# Side chain by side chain: a minibinder against a sugar aldolase

The target, a sugar aldolase sequence from Enterobacterales: MTTLAKEEHALREEMIRIAASFFQRGYATGSAGNLSLLLPDGNILATPTGSCLGNLDPQRLSKVDPQGEWLSGDKPSKEVRFHLALYRNNPCCKAVVHLHSTWSTALSCLEGLDPQNVIRPFYPPMW

The starting design, an 86-residue minibinder: GLPINMVIQFNEHGLVIPIHPPEQPKFVNRESVDIKKAVREFLKVVLRDKGIKVSEKQLDKMVDEMSEDVKDIQKDMQKLMKKANQ

Modelled complex:
């Protein structure tokens, strides 16, 4: 295994550890949520389509080039195009975390309000 | 509970927030981004879009709780970024 392959493998391992932690904390559920990382080789490592953040395989993570061409691993998340746009528009960005989280704790602070009707789902424009 | 859909950008210095207007985008976080301030601005937009009014005390509590989660996420992502830069 080359030095670059060892370094990428270590990044893949850390990425799945972090994704599993987010899942265990409830920041994502089911197949919701996705992550991507800009690799030192200029390509992007992303969570695959339909994957569960709590059950990722480092060898199956999607690798794409900056243009979105699928290079290896499982098929990338449908939202990877959105991640690519963020990297292009924000050159300082090296990683993107997309969460579909319920901050229920924040909702419990809304005294005198019906929690069922207080906050409607909001999906900010993501392009 | 109702989901909040949030996209957060990072680099090796932490959370990255676009500065508007971006004539020379300075997304460099040589100084750490004030996470509580960023969360407060995000929540103000979310609440305004939903037409939800809260007291400053309620907003402060929401900001504190959400900020702790964002800080934990940032720590994990910075560790990953530092490994990527080695």
């Amino acid at each position: 295994m080359t030095t670059l392959a060892k370094e990428e493998h270590a990044l893949r391992e850390e990425m799945i550890r972090i994704a599993a932690s987010f899942f265990q904390r409830g920041y994502a559920t089911g197949s919701a949520g996705n992550l991507s990382l800009l690799l030192p080789d200029g390509n992007i490592l992303a969570t695959p389509t339909g994957s569960c953040l709590g059950n990722l395989d480092p060898q199956r993570l999607s690798k794409v080039d900056p243009q979105g061409e699928w290079l290896s691993g499982d098929k990338p998340s449908k939202e990877v195009r959105f991640h690519l746009a963020l990297y292009r528009n924000n050159p300082c960005c090296k990683a993107v975390v997309h969460l579909h989280s319920t901050w229920s704790t924040a909702l419990s602070c809304l005294e005198g309000l019906d929690p069922q009707n207080v906050i409607r789902p909001f999906y900010p424009p993501m392009w | 509970g109702l989901p909040i859909n949030m996209v957060i950008q990072f680099n090796e210095h932490g959370l990255v927030i676009p500065i508007h207007p971006p004539e020379q985008p300075k997304f460099v976080n040589r100084e750490s981004v004030d996470i509580k301030k960023a969360v407060r601005e995000f929540l103000k937009v979310v609440l305004r879009d939903k037409g939800i009014k809260v007291s400053e005390k309620q907003l402060d509590k929401m900001v504190d709780e959400m900020s702790e989660d964002v800080k934990d996420i940032q720590k994990d992502m910075q560790k990953l970024m530092k490994k990527a830069n080695q």

At the outset, the binder's first strand paired with the target strand running from Lys94 to Ser101. The binder's second helix lay across a hydrophobic patch that included target Ile18, Phe22, Tyr27 and Trp103, with target Glu14 and Arg25 nearby. All structures and binding outcomes here were computed, and none has experimental backing.

## 1. V28A

V28A improved predicted affinity over the starting design. In a binder loop, Val28 had made no consistent target contact, while Ala28 just grazed target Asn90. A smaller side chain may have let the loop settle closer, though so faint a contact explains little. This mutant became the running best.

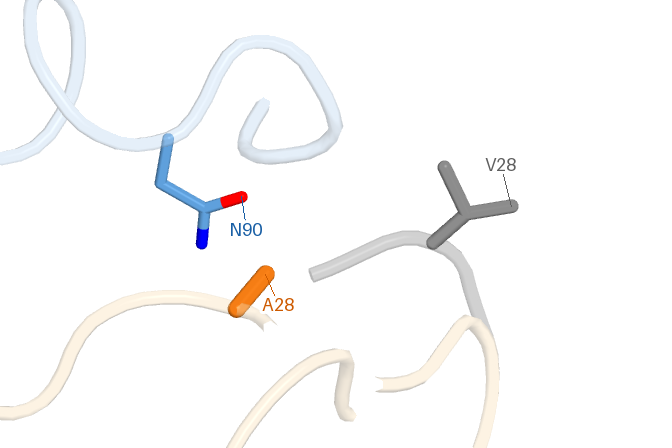
V28A near target Asn90, with the old binder overlaid on the new pose, the old side chain gray, the new one orange and the target blue. In every panel, a dashed line is a polar contact in that particular model; the text follows the consensus of the predictions, so the two can differ.

## 2. I17L

Compared with the running best, I17L was predicted to preserve affinity. On the binder's second strand, either isomer only brushed target Asn90, so the branching of this side chain seemed unimportant. The backbone of binder Ala28 gained a hydrogen bond to Asn90, to no evident benefit. Ile17 stayed.

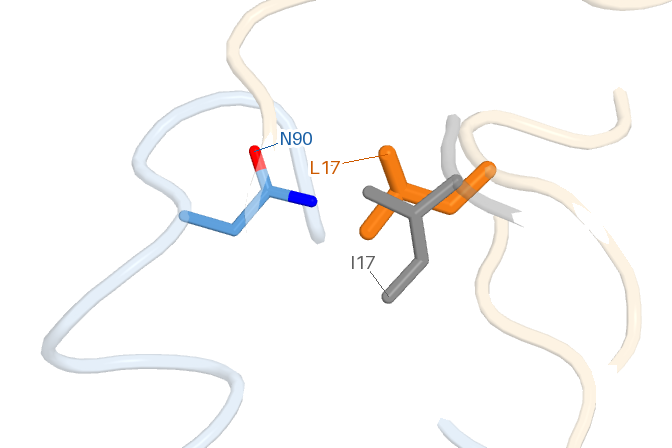
I17L beside target Asn90.

## 3. V7L + Q58Y

On this prediction, V7L + Q58Y would make binding much weaker. In the binder's pairing strand, Val7 had rested against target Phe82 and His98. Leu7 kept His98 but traded Phe82 for Leu86 and Val96. On the second helix, Gln58 had skimmed target Cys109, whereas Tyr58 leaned on Cys109 and Leu110 and hydrogen-bonded to the target backbone.

The pose shifted, suggesting that the extra bulk disturbed the overall fit. Neither substitution could be blamed alone, and both were dropped.

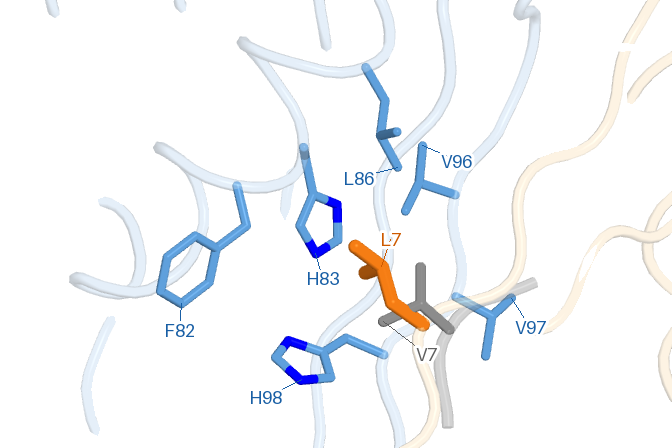
V7L among target Phe82, His83, Leu86, Val96, Val97 and His98.

## 4. D76R + K83A

Predicted affinity diminished with D76R + K83A. On the binder's second helix, Asp76 had formed a salt bridge with target Arg25. Arg76 lay along target Ile18, Ser21 and Phe22, but put a positive charge near that arginine. Further along, Ala83 gave up most of the contact Lys83 had made with target Ala10, Leu11 and Glu14.

The pose moved, and binder Asp69 lost its hydrogen bond to target Trp103. Repulsion, lost packing or both could have been responsible. Neither substitution was kept.

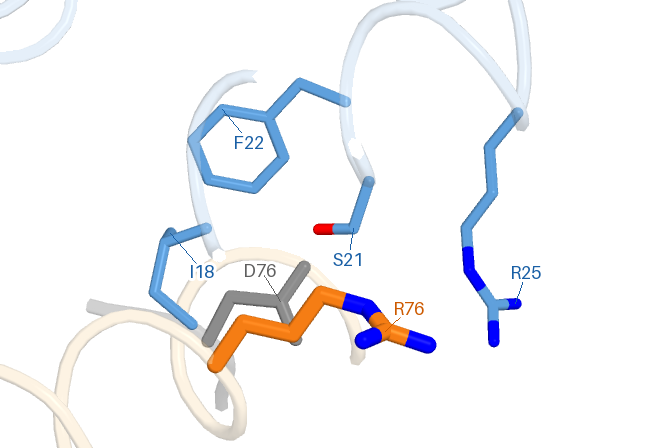
D76R with target Ile18, Ser21, Phe22 and Arg25.

## 5. D76E

D76E was predicted to enhance affinity relative to the running best. Binder Asp76 had touched target Ile18 and paired with Arg25. Glu76, longer by a methylene, formed a salt bridge with target Arg17 and lay against both Ile18 and Phe22. It probably suited this spot by keeping a negative charge near the arginines while covering more hydrophobic surface. The running best now carried V28A + D76E.

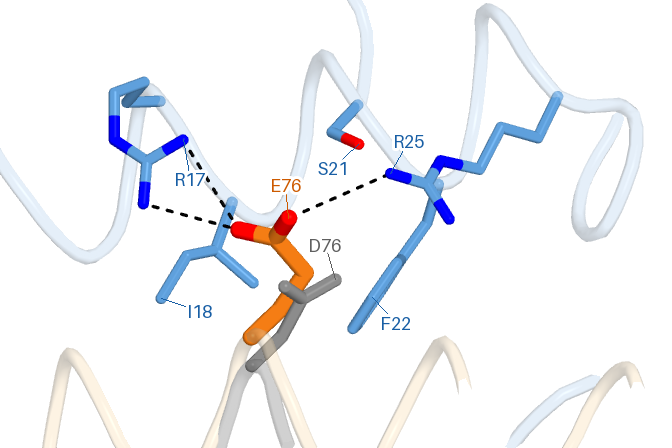
D76E with target Arg17, Ile18, Ser21, Phe22 and Arg25.

## 6. P22R

With P22R, modelled binding became far weaker. Pro22, in a binder loop, had nestled against target Phe82 and His98, but Arg22 found no lasting partner. Contacts from binder Ile17 to target Cys92 and binder Ala28 to target Asn90 also vanished. Proline likely supplied both a compact nonpolar surface and a restraint on the loop's shape, and it stayed.

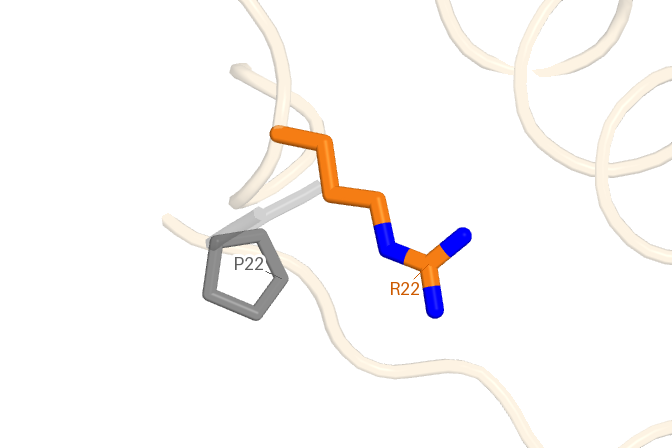
P22R, with the old binder overlaid on the new pose and no target residue near enough to draw.

## 7. K83R

Predicted affinity fell sharply with K83R. Near the end of the binder's second helix, Arg83 kept the lysine's contacts with target Ala10, Leu11 and Glu14 and added a salt bridge to Glu14. Those local contacts did not explain the drop. Elsewhere, binder Phe10 lost its packing against target Ala95, and binder Glu12 left target Lys94, so the bulkier group may have unsettled the strand pairing. Lys83 remained.

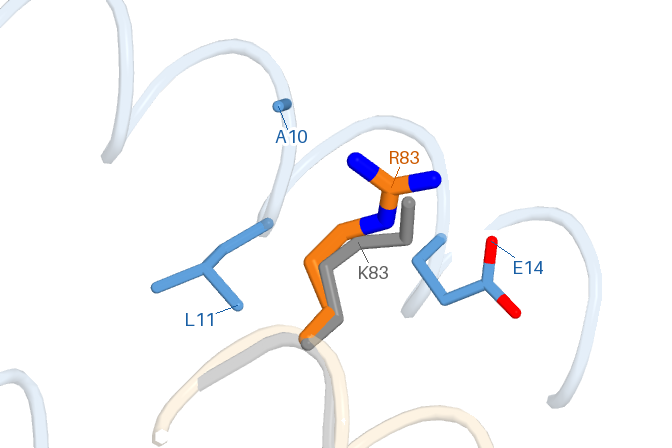
K83R with target Ala10, Leu11 and Glu14.

## 8. E65Y

E65Y was predicted to reduce affinity greatly against the running best. Glu65, on the binder's second helix, had rested on target Thr105, and Tyr65 reached Trp103 as well. Yet binder Glu12, Ile17 and Met81 lost contact with target Lys94, Cys92 and Leu37, respectively. Accommodating the ring may have cost fit elsewhere, though the cause was unclear. Glu65 was kept.

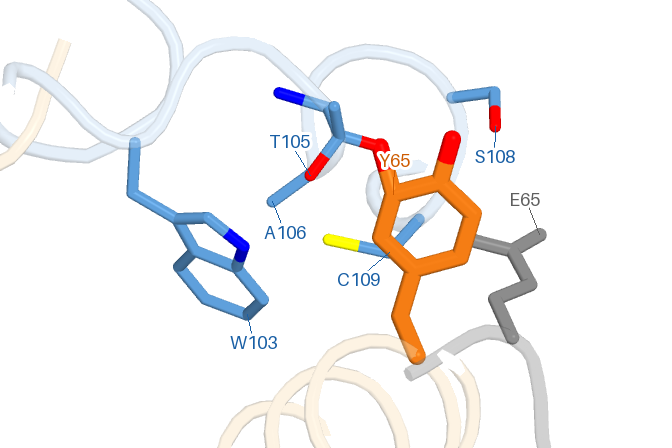
E65Y with target Trp103, Thr105, Ala106, Ser108 and Cys109.

## 9. E12D

According to the prediction, E12D would weaken binding. In the loop after the binder's first strand, Glu12 had lain against target Lys94, and the shorter Asp12 formed a salt bridge with it. Meanwhile, binder Val7 lost target Phe82, and binder Gln9 lost its hydrogen bond to target Asn90. Making the ion pair with less reach may have tugged the strand out of place. The mutant was set aside.

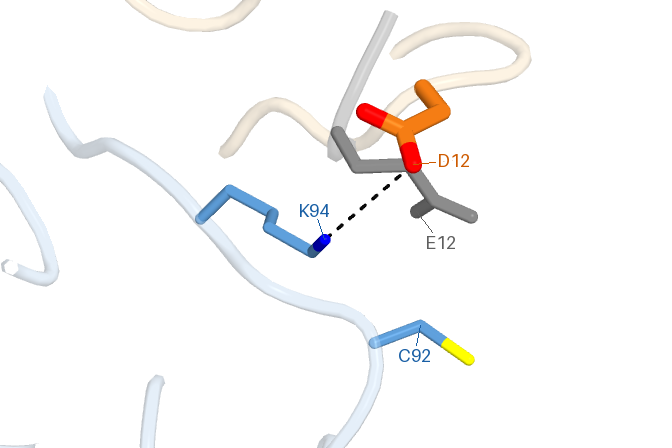
E12D near target Cys92 and Lys94.

## 10. M77R

Predicted affinity dropped steeply with M77R. Met77, on the binder's second helix, had sat against target Val97 in the hydrophobic patch. With arginine, the complex could not be modelled reliably, so its new contacts were unknown. Burying a charge among nonpolar side chains is costly and was the likely problem. Met77 stayed.

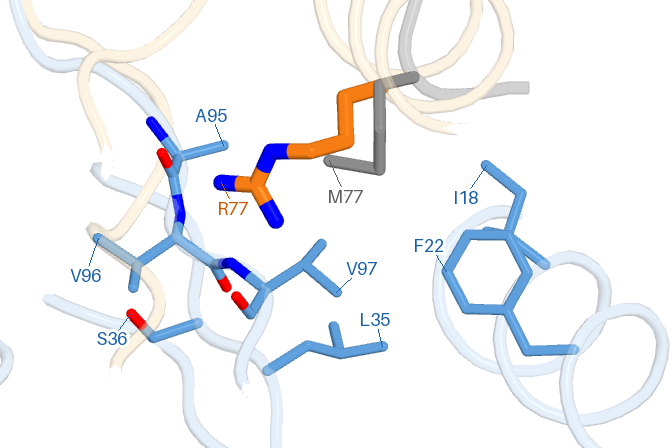
M77R overlaid on the earlier design's pose, with target Ile18, Phe22, Leu35, Ser36, Ala95, Val96 and Val97.

## 11. I17A + P18A

Relative to the running best, I17A + P18A was predicted to enhance affinity. On the binder's second strand, Ile17 had touched target Cys92, and Pro18 had grazed target Asn90. Neither alanine held a target contact, and binder Ala28 lost its backbone hydrogen bond to Asn90.

The contacts thus offered no explanation. Removing bulk or freeing the backbone from proline may have eased strain, but the effects could not be separated. Both substitutions joined V28A + D76E in the running best.

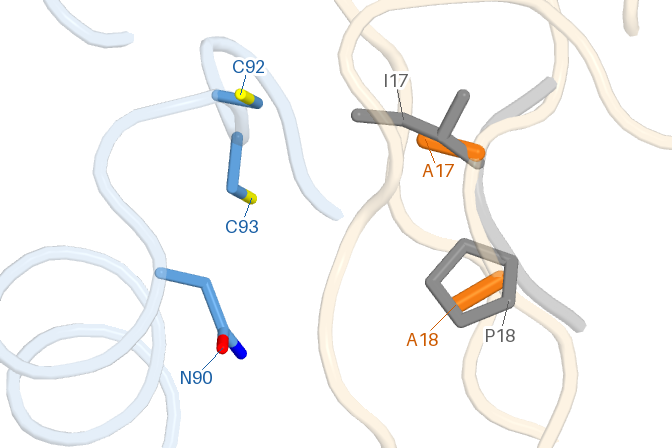
I17A + P18A near target Asn90, Cys92 and Cys93.

## 12. D69L

By this prediction, D69L would leave binding much weaker. Asp69, on the binder's second helix, had both touched and hydrogen-bonded to target Tyr27 and Trp103. Leu69 kept only a nonpolar contact with Tyr27. These aromatic residues carry hydroxyl and NH donors, and the loss of their acceptor plausibly explained the result. Asp69 was retained.

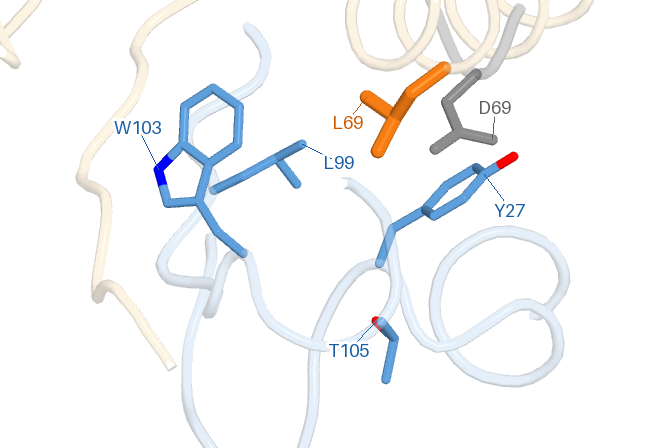
D69L with target Tyr27, Leu99, Trp103 and Thr105.

## 13. K79G

K79G left predicted affinity about level with the running best. Lys79, on the binder's second helix, had held a positive charge near target Arg17. Gly79 removed it and made only glancing contact with target Glu14, while binder Glu76 gained a hydrogen bond to target Ser21. Perhaps the repulsion was mild, or glycine's poor helix propensity offset the relief. Lys79 stayed.

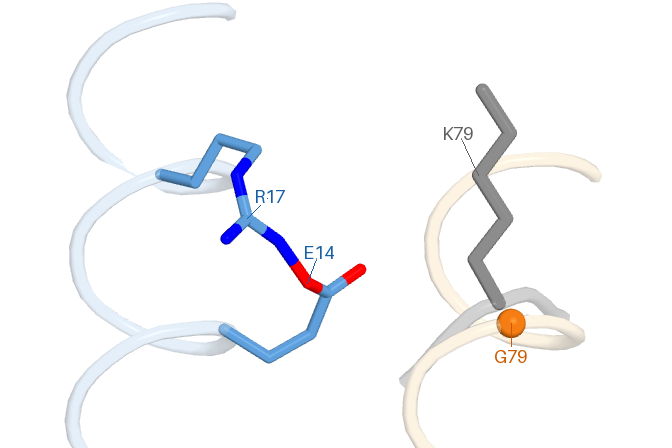
K79G near target Glu14 and Arg17.

## 14. L2P + F27S

L2P + F27S was predicted to preserve affinity. Both positions lay in binder loops. Leu2 had rested on target Leu107, whereas Pro2 only skimmed Leu107 and Leu110. Phe27 had brushed target Asn89 and Asn90, and Ser27 brushed Asn90 alone. Hydrogen bonds to Asn90 were lost from binder Gln9 and Lys26 and gained from Ala28. These peripheral contacts appeared adaptable, but the pair was not carried forward.

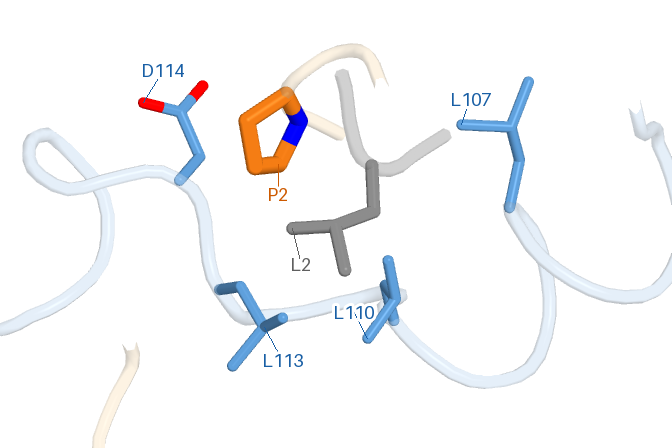
L2P with target Leu107, Leu110, Leu113 and Asp114.

## 15. N11D

N11D was expected to make binding essentially no different. Just past the binder's first strand, asparagine and aspartate alike made only fleeting contact with target Cys92 and Lys94. The new charge formed no salt bridge with the lysine, which may be why it mattered so little. The running best was unchanged.

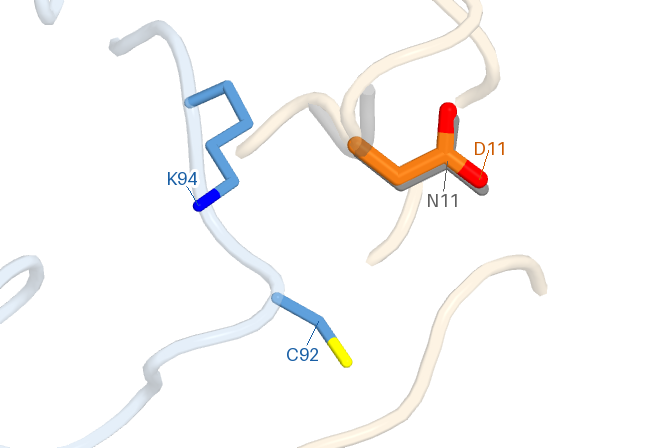
N11D near target Cys92 and Lys94.

## 16. N5D + Q9E

Predicted affinity held roughly steady with N5D + Q9E. Both substitutions turned an amide on the binder's pairing strand into an acid of similar shape. Asp5 kept the hydrogen bond to target His98 but lost contact with His100. Like Gln9, Glu9 lay against target Leu86 and Cys93 and hydrogen-bonded to Asn90. Preserving shape and hydrogen bonds apparently sufficed. Neither was adopted.

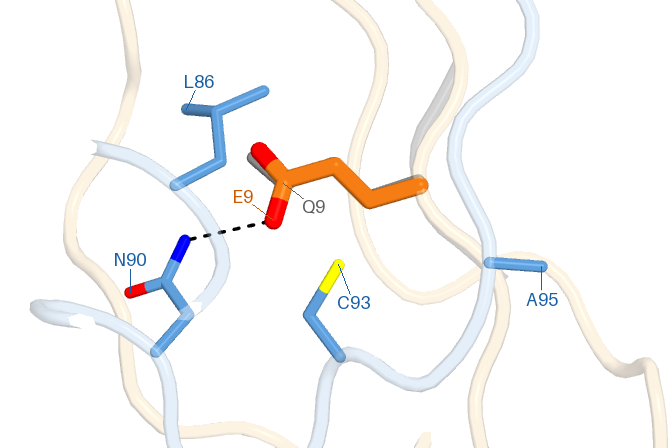
Q9E with target Leu86, Asn90, Cys93 and Ala95.

## The resulting design

The best design overall came from mutant 11 and carried I17A + P18A + V28A + D76E. Its interface was modelled with confidence, and its predicted binding was far better than at the start.

Its sequence: GLPINMVIQFNEHGLVAAIHPPEQPKFANRESVDIKKAVREFLKVVLRDKGIKVSEKQLDKMVDEMSEDVKDIQKEMQKLMKKANQ

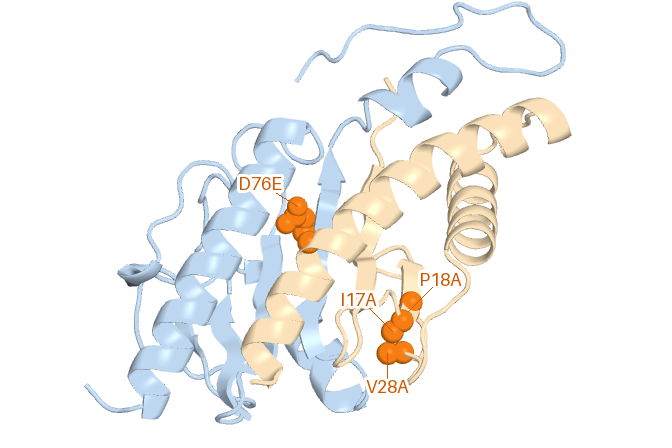
The whole final complex, with the target pale blue, the binder pale orange and side chains that differ from the start as orange spheres.

## What this target wants

The predictions favor a binder strand that pairs with the target backbone through Ile4, Met6, Ile8 and Phe10, with compact Val7 and Pro22 against target Phe82. Amides or acids were tolerated together at binder positions 5 and 9, while position 12 did better with glutamate than aspartate.

On the binder's second helix, they favor a hydrogen-bond acceptor at 69 for target Tyr27 and Trp103, and glutamate at 76, which reached both target Arg17 and Arg25 in the final model. Position 77 appears to need a nonpolar side chain for target Phe22, Leu35 and Val97, flanked by binder Ile73, Leu80 and Met81. At the margin near target Asn90, alanines at binder positions 17, 18 and 28 were favored.

The predictions argue against arginine at binder positions 22, 77 and 83, tyrosine at 65, leucine at 69, and the combinations V7L + Q58Y and D76R + K83A. A new salt bridge or aromatic contact was no assurance of better predicted binding, as such gains often came with lost contacts elsewhere.